Student: The target is a protein of the polyketide cyclase / dehydrase and lipid transport family from Intrasporangiaceae, and its site lies mostly on beta strands.

The target sequence is: MLLRRPAPLVDIVDETYVRAAPHVVRAELDTPGVLDGLWPGLHREVVQDRGAKGVRWRVQGDVVGRMEIWLEAGHGGTIVHHFVHGEHGRGAARWSREHRRRWKNGLNHIKDRLEGRTR

The starting minibinder, 72 residues long, is: DDNLTEEEKDEYQDELYKLFVKILKNLKKLKDYKFMRYVKQLFYENIEDSKKLKKVLKLFRKIYKEVEKAAQ

Folding the sequences together gives this model.
Amino acid sequence: MLLRRPAPLVDIVDETYVRAAPHVVRAELDTPGVLDGLWPGLHREVVQDRGAKGVRWRVQGDVVGRMEIWLEAGHGGTIVHHFVHGEHGRGAARWSREHRRRWKNGLNHIKDRLEGRTR
Amino acid sequence: DDNLTEEEKDEYQDELYKLFVKILKNLKKLKDYKFMRYVKQLFYENIEDSKKLKKVLKLFRKIYKEVEKAAQ
Repeated sequence: MLLRRPAPLVDIVDETYVRAAPHVVRAELDTPGVLDGLWPGLHREVVQDRGAKGVRWRVQGDVVGRMEIWLEAGHGGTIVHHFVHGEHGRGAARWSREHRRRWKNGLNHIKDRLEGRTR
Repeated sequence: DDNLTEEEKDEYQDELYKLFVKILKNLKKLKDYKFMRYVKQLFYENIEDSKKLKKVLKLFRKIYKEVEKAAQ
């Protein structure tokens, strides 16, 4: 069986629950500097702004492809989904793990603030 | 396509995204990484093609039912 060499692909599908309404979570993400601080190596072009449901981007830089935050209402709060799908150079798996870590850390700070857990 | 309003397209896409995430969760539980790759490919090839949206959605509904059953 011959295994084709795939393009070095980033393929992130992630979710985190935040006990706050989607529009509240969206407002936190929209705070100037928040997303730029999480994603310094990505240049984002909005392809669809869904308001409280989230944003879809085309991205360039560290990844060439698409990226999304989807804010799904559920369980009295928001299931925050993050998708990244695109091409990256060598080390796509490592980049993906580091991107997921940065995203989770940033989102967990927002979650802690909104849920009143920052001590 | 021409028989879907913009609101219907948005609703179908929402359902497709929900099914996509649920399918991947079940396949991860089953450790069926090859099928996960196939499902991801199918999703990204079709998510922006409104002409195939209903057909892809019906396929994902079927995939979800089978994968959920296998993962019980």

How do they meet?

Tutor: Every structure and binding effect here is computed, not measured. The site combines V13, W70, H81, F83 and H85 with charged residues such as D11, E15, R50, K53, R56, R66 and E68. The binder's first helix makes most of the contacts, helped by its second helix and the following loop.

Student: What does I47M do in that loop?

Tutor: Predicted binding is about unchanged. Isoleucine and methionine both just graze target R66, and the starting design remains the current lead.

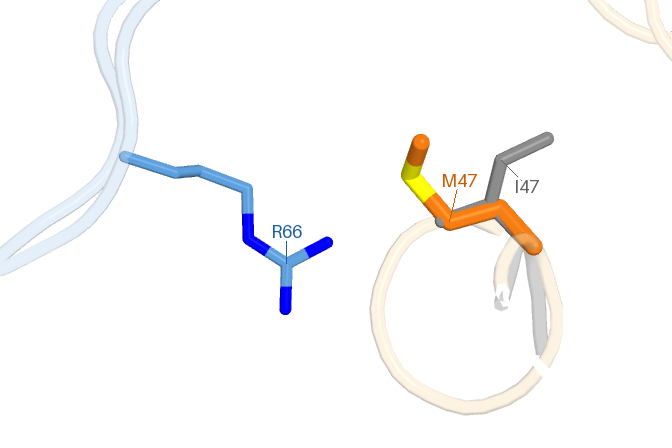
I47M beside target R66, with the old side chain gray, the new one orange and target residues blue. Here and below, any dashes link polar atoms that lie close in one sampled model; the text goes by what most predictions agree on, which may be fewer bonds.

Student: What about N3E, in the loop near the binder's N terminus?

Tutor: It is predicted to boost binding, and it joins the current lead. Neither residue has a stable contact with the target, and binder D10 loses its salt bridges to target R50 and K53, so the contacts don't explain the gain.

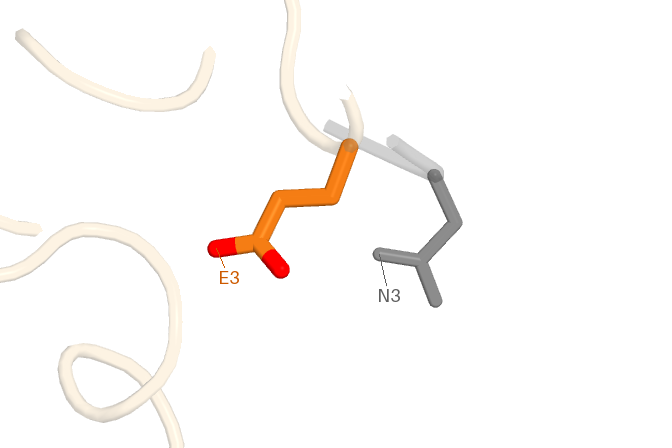
N3E, with the old binder laid onto the new pose and no target residue near enough to draw.

Student: And I47M on this new background?

Tutor: It ranks lower and is dropped. Methionine rests against target R56, whereas isoleucine skims R66. Binder D10 regains its salt bridges and binder K40 trades a backbone hydrogen bond for a salt bridge with target D11, but binder F20 and E48 stop packing against target V13 and R66, respectively. Those losses may outweigh the gains.

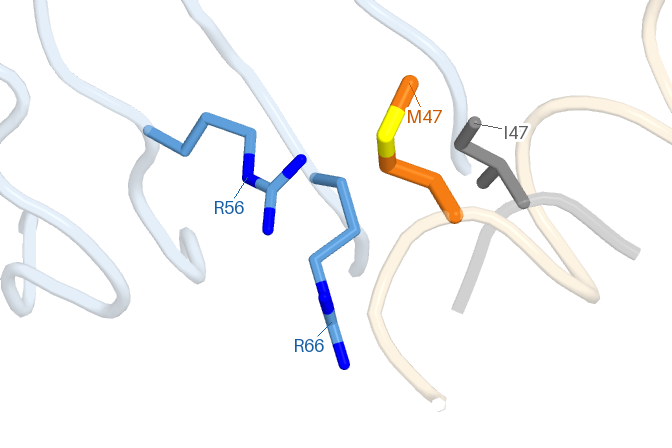
I47M with target R56 and R66.

Student: How does V21Y fare in the first helix?

Tutor: It is predicted to bind far worse. Valine sits against target H81 and F83, while tyrosine meets V13 and the pose shifts. New salt bridges form, but binder Y17 loses its hydrogen bond to target E68 and its packing with W70, and binder F20 leaves target V13. The ring is probably too large for valine's place.

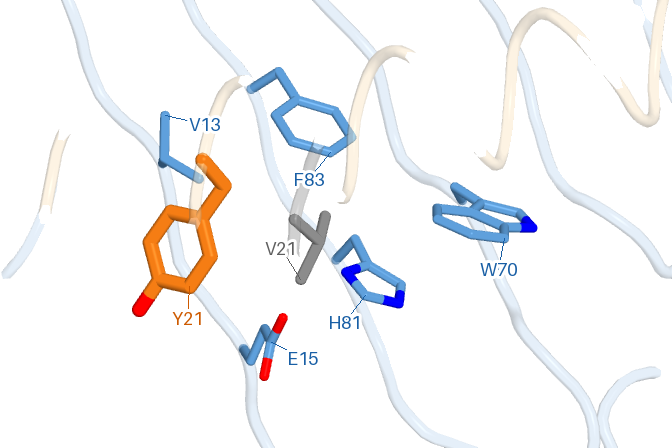
V21Y among target V13, E15, W70, H81 and F83.

Student: And Y38K, in the second helix?

Tutor: Predicted affinity is much the same. Neither side chain engages the target consistently, and tyrosine stays.

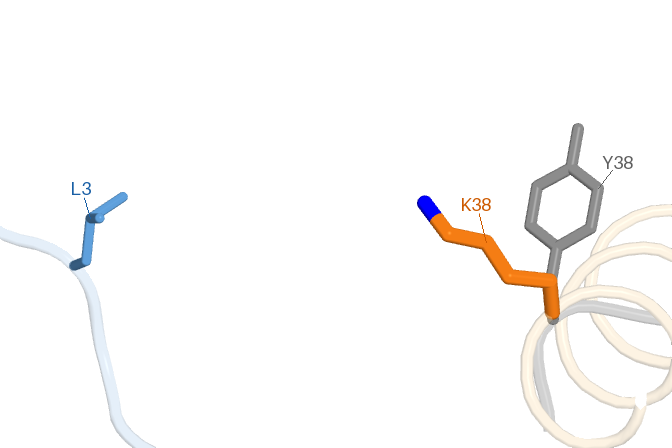
Y38K with target L3.

Student: What happens with Y44W, in the same helix?

Tutor: Predicted binding is improved, so the current lead now carries N3E and Y44W. Tyrosine lies against target R66 and H85, with a backbone hydrogen bond to R66. Tryptophan gives up that bond but keeps the packing, reaches target F83 and hydrogen bonds to target D11. Binder V21 also picks up target W70. The larger indole probably covers this patch better while offering its NH as a donor.

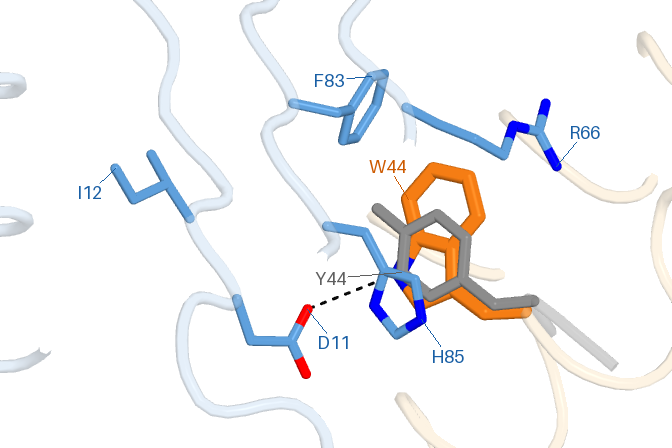
Y44W among target D11, I12, R66, F83 and H85.

Student: With tryptophan in place, what does I47M do?

Tutor: It is predicted to diminish binding. Either residue only brushes target R66, but binder W44 loses its hydrogen bond to target D11. That loss alone may not explain the result.

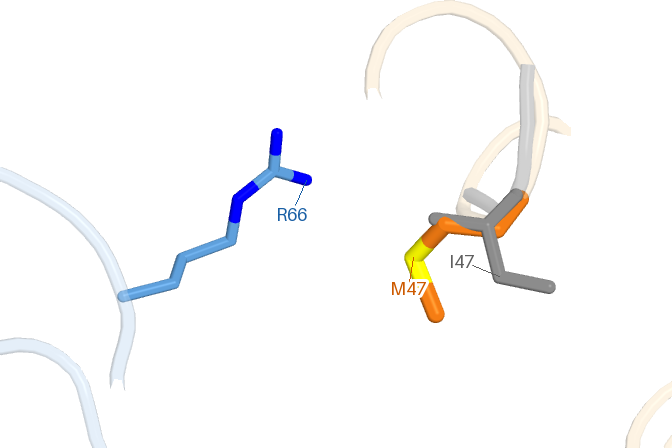
I47M next to target R66.

Student: What about Y17F, in the first helix?

Tutor: Predicted affinity is far lower. Phenylalanine retains tyrosine's packing with target R56, E68, W70 and F83, but has no hydroxyl to hydrogen bond with E68. Binder V21 also loses target W70. The hydroxyl appears important, perhaps because the ring otherwise covers a carboxylate without giving it a partner.

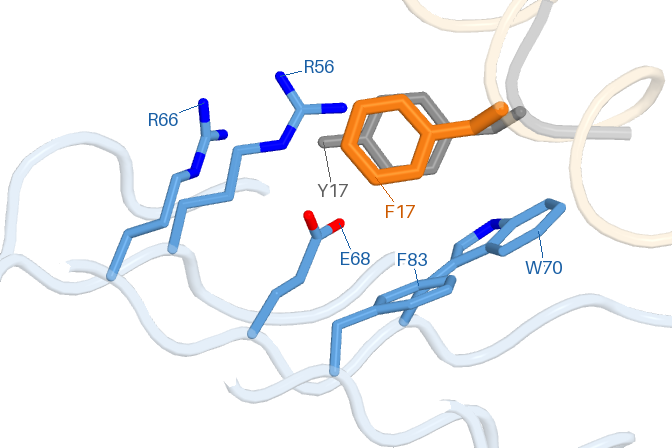
Y17F among target R56, R66, E68, W70 and F83.

Student: And N46F, in the second helix?

Tutor: It ranks about level and isn't kept. Neither residue holds a target contact. The bond from binder W44 to target D11 disappears here too, suggesting that losing it need not be costly.

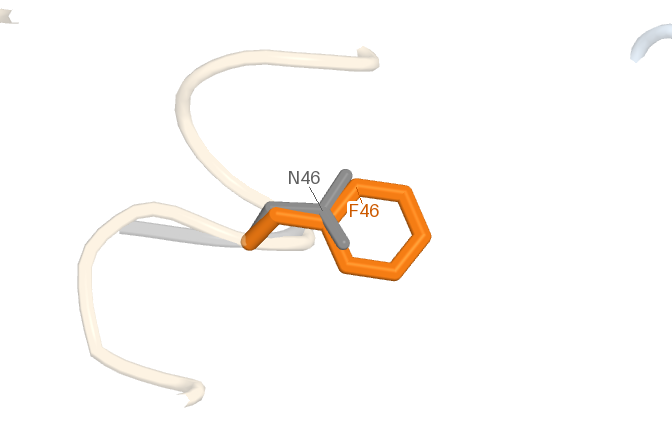
N46F, with no target residue close enough to show.

Student: What does K25R do in the first helix?

Tutor: It leaves predicted binding essentially unchanged. Both positive side chains form a salt bridge with target E15, though binder W44 again loses its hydrogen bond. Lysine stays.

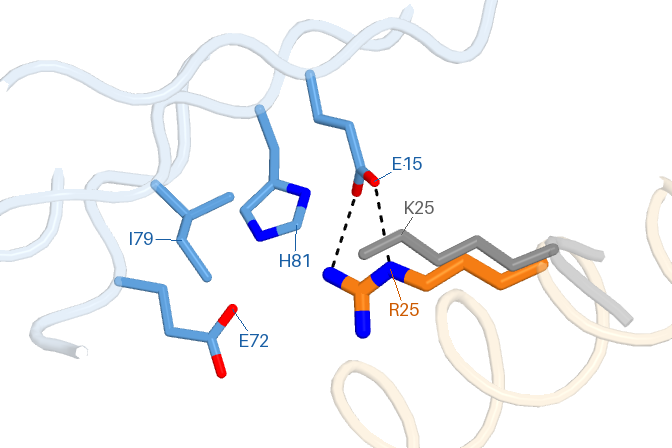
K25R with target E15, E72, I79 and H81.

Student: How about E68L, in the binder's own third helix?

Tutor: Predicted affinity hardly moves. Neither glutamate nor leucine makes a lasting target contact there, and the current lead stands.

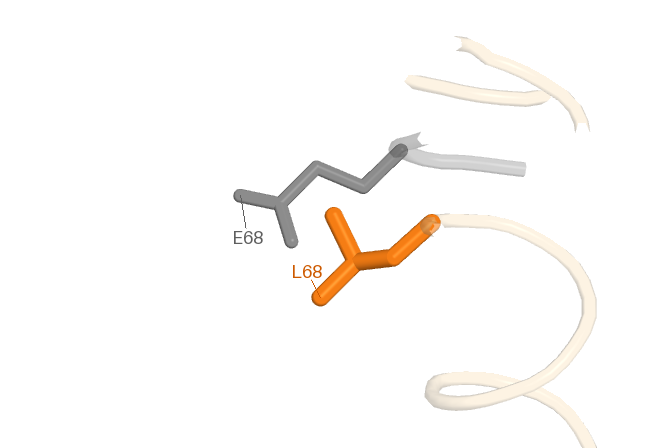
Binder E68L, with no target residue within drawing range.

Student: And K18V, back in the first helix?

Tutor: This trial ranks about the same, so lysine remains. Both residues lean on target W70, suggesting that the contact depends on hydrocarbon surface more than charge.

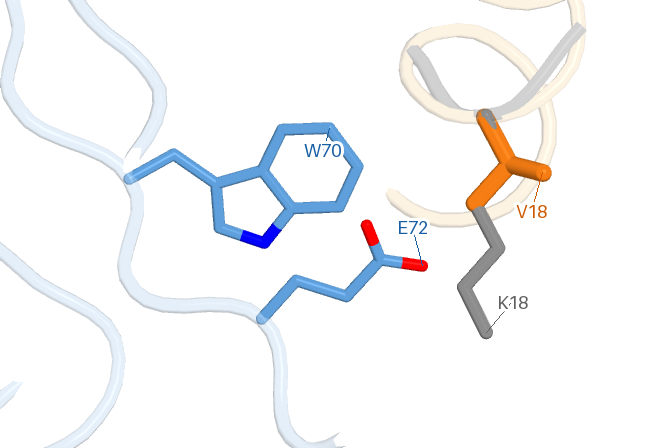
K18V with target W70 and E72.

Student: What comes of K52Y, in the third helix?

Tutor: It is predicted to bind about as well. The position has no regular partner on the target with either residue, and the mutation is left out.

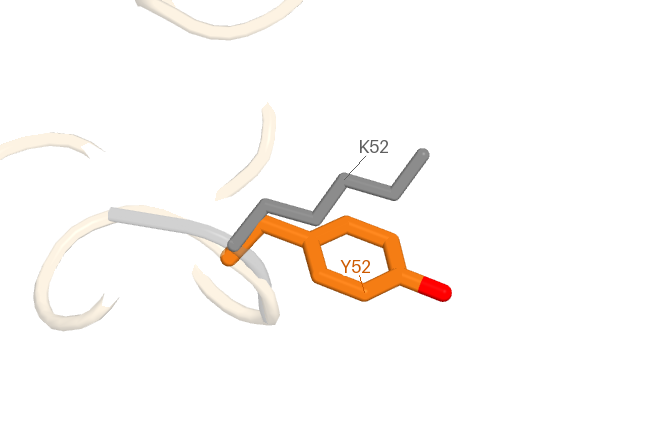
K52Y, with no target residue near enough to appear.

Student: What does Y17M do?

Tutor: Predicted binding is reduced. Methionine keeps target W70 and F83 but loses tyrosine's contacts with R56 and E68, including the hydrogen bond. Binder F20 and V21 lose target F83 and W70, respectively, although binder D10 regains target R50. Both replacements lack the hydroxyl, which supports its importance, but the contacts don't show why phenylalanine suffers more.

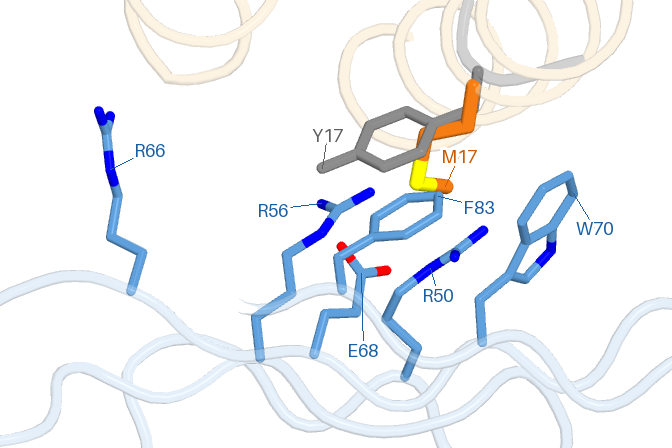
Y17M among target R50, R56, R66, E68, W70 and F83.

Student: And E48A, in the loop after the second helix?

Tutor: Predicted binding is roughly unchanged. Glutamate packs and forms a salt bridge with target R66, which alanine scarcely reaches. That pairing seems to add little, though glutamate is retained.

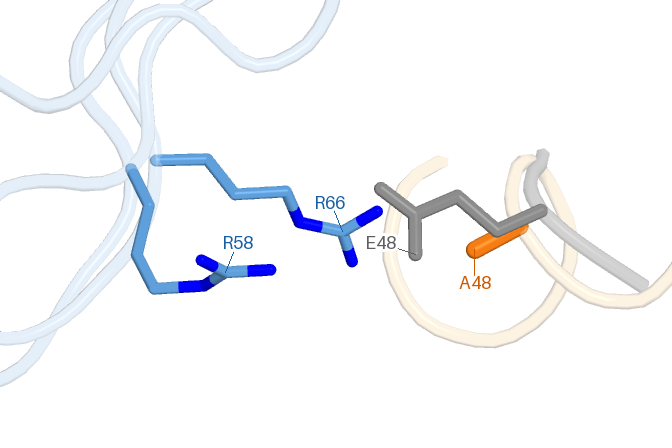
E48A with target R58 and R66.

Student: How does Q13I fare in the first helix?

Tutor: It is predicted to diminish binding sharply. Glutamine hydrogen bonds to target R56, whereas isoleucine only skims R50 and R56. Binder Y17 also loses target R56 and binder W44 its hydrogen bond, while binder D10 recovers both salt bridges. Glutamine's amide may hold the arginine in place against the tyrosine ring, which a nonpolar side chain would do poorly.

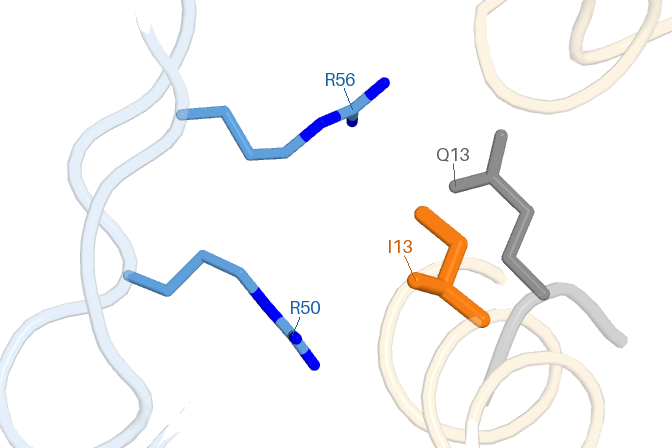
Q13I with target R50 and R56.

Student: What about D14E, next door?

Tutor: Predicted affinity is similar, and aspartate stays. It forms salt bridges with target R50 and K53, while the longer glutamate keeps only K53, and binder W44 loses its hydrogen bond. One salt bridge may be enough here.

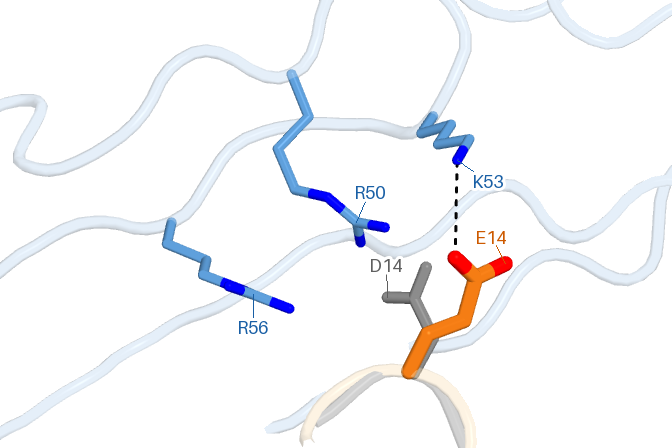
D14E with target R50, K53 and R56.

Student: And K25Y?

Tutor: It ranks about even with the current lead and isn't adopted. Lysine's salt bridge to target E15 goes, and tyrosine finds no stable contact in its place, so that bridge looks dispensable.

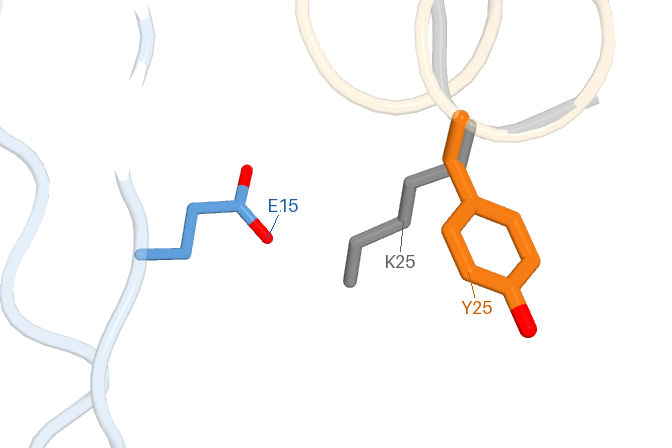
K25Y with target E15.

Student: Which design is best overall?

Tutor: The one carrying N3E and Y44W. It is predicted to bind far better than the start, and its interface is modelled with confidence.

Its sequence is: DDELTEEEKDEYQDELYKLFVKILKNLKKLKDYKFMRYVKQLFWENIEDSKKLKKVLKLFRKIYKEVEKAAQ

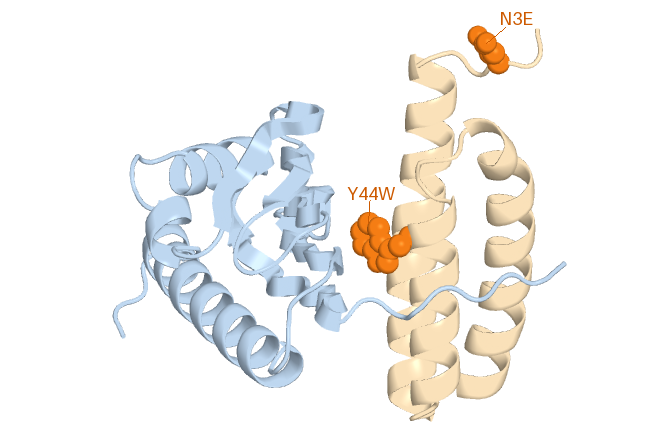
The final complex, with the target pale blue, the binder pale orange and the side chains changed by N3E and Y44W as orange spheres.

Student: So what does this target want from a binder?

Tutor: The predictions favor close packing combined with well-placed hydrogen bonds. On the binder's first helix, that means glutamine at 13 for target R56, tyrosine at 17 with its hydroxyl on target E68, and a compact valine at 21 against target W70, H81 and F83. On the second helix, they favor tryptophan at 44, spanning target R66, F83 and H85. Glutamate at binder position 3 is also favored, for no evident structural reason. Binder F20 and L24 cover target V13, and binder K40 meets target D11, but no trial varies them.

Binder positions 14, 18, 25 and 48 tolerate the mutations tried, even when a salt bridge goes. The predictions argue against removing the polar groups at 13 or 17, putting a bulky ring at 21, or placing methionine at 47 in the improved designs.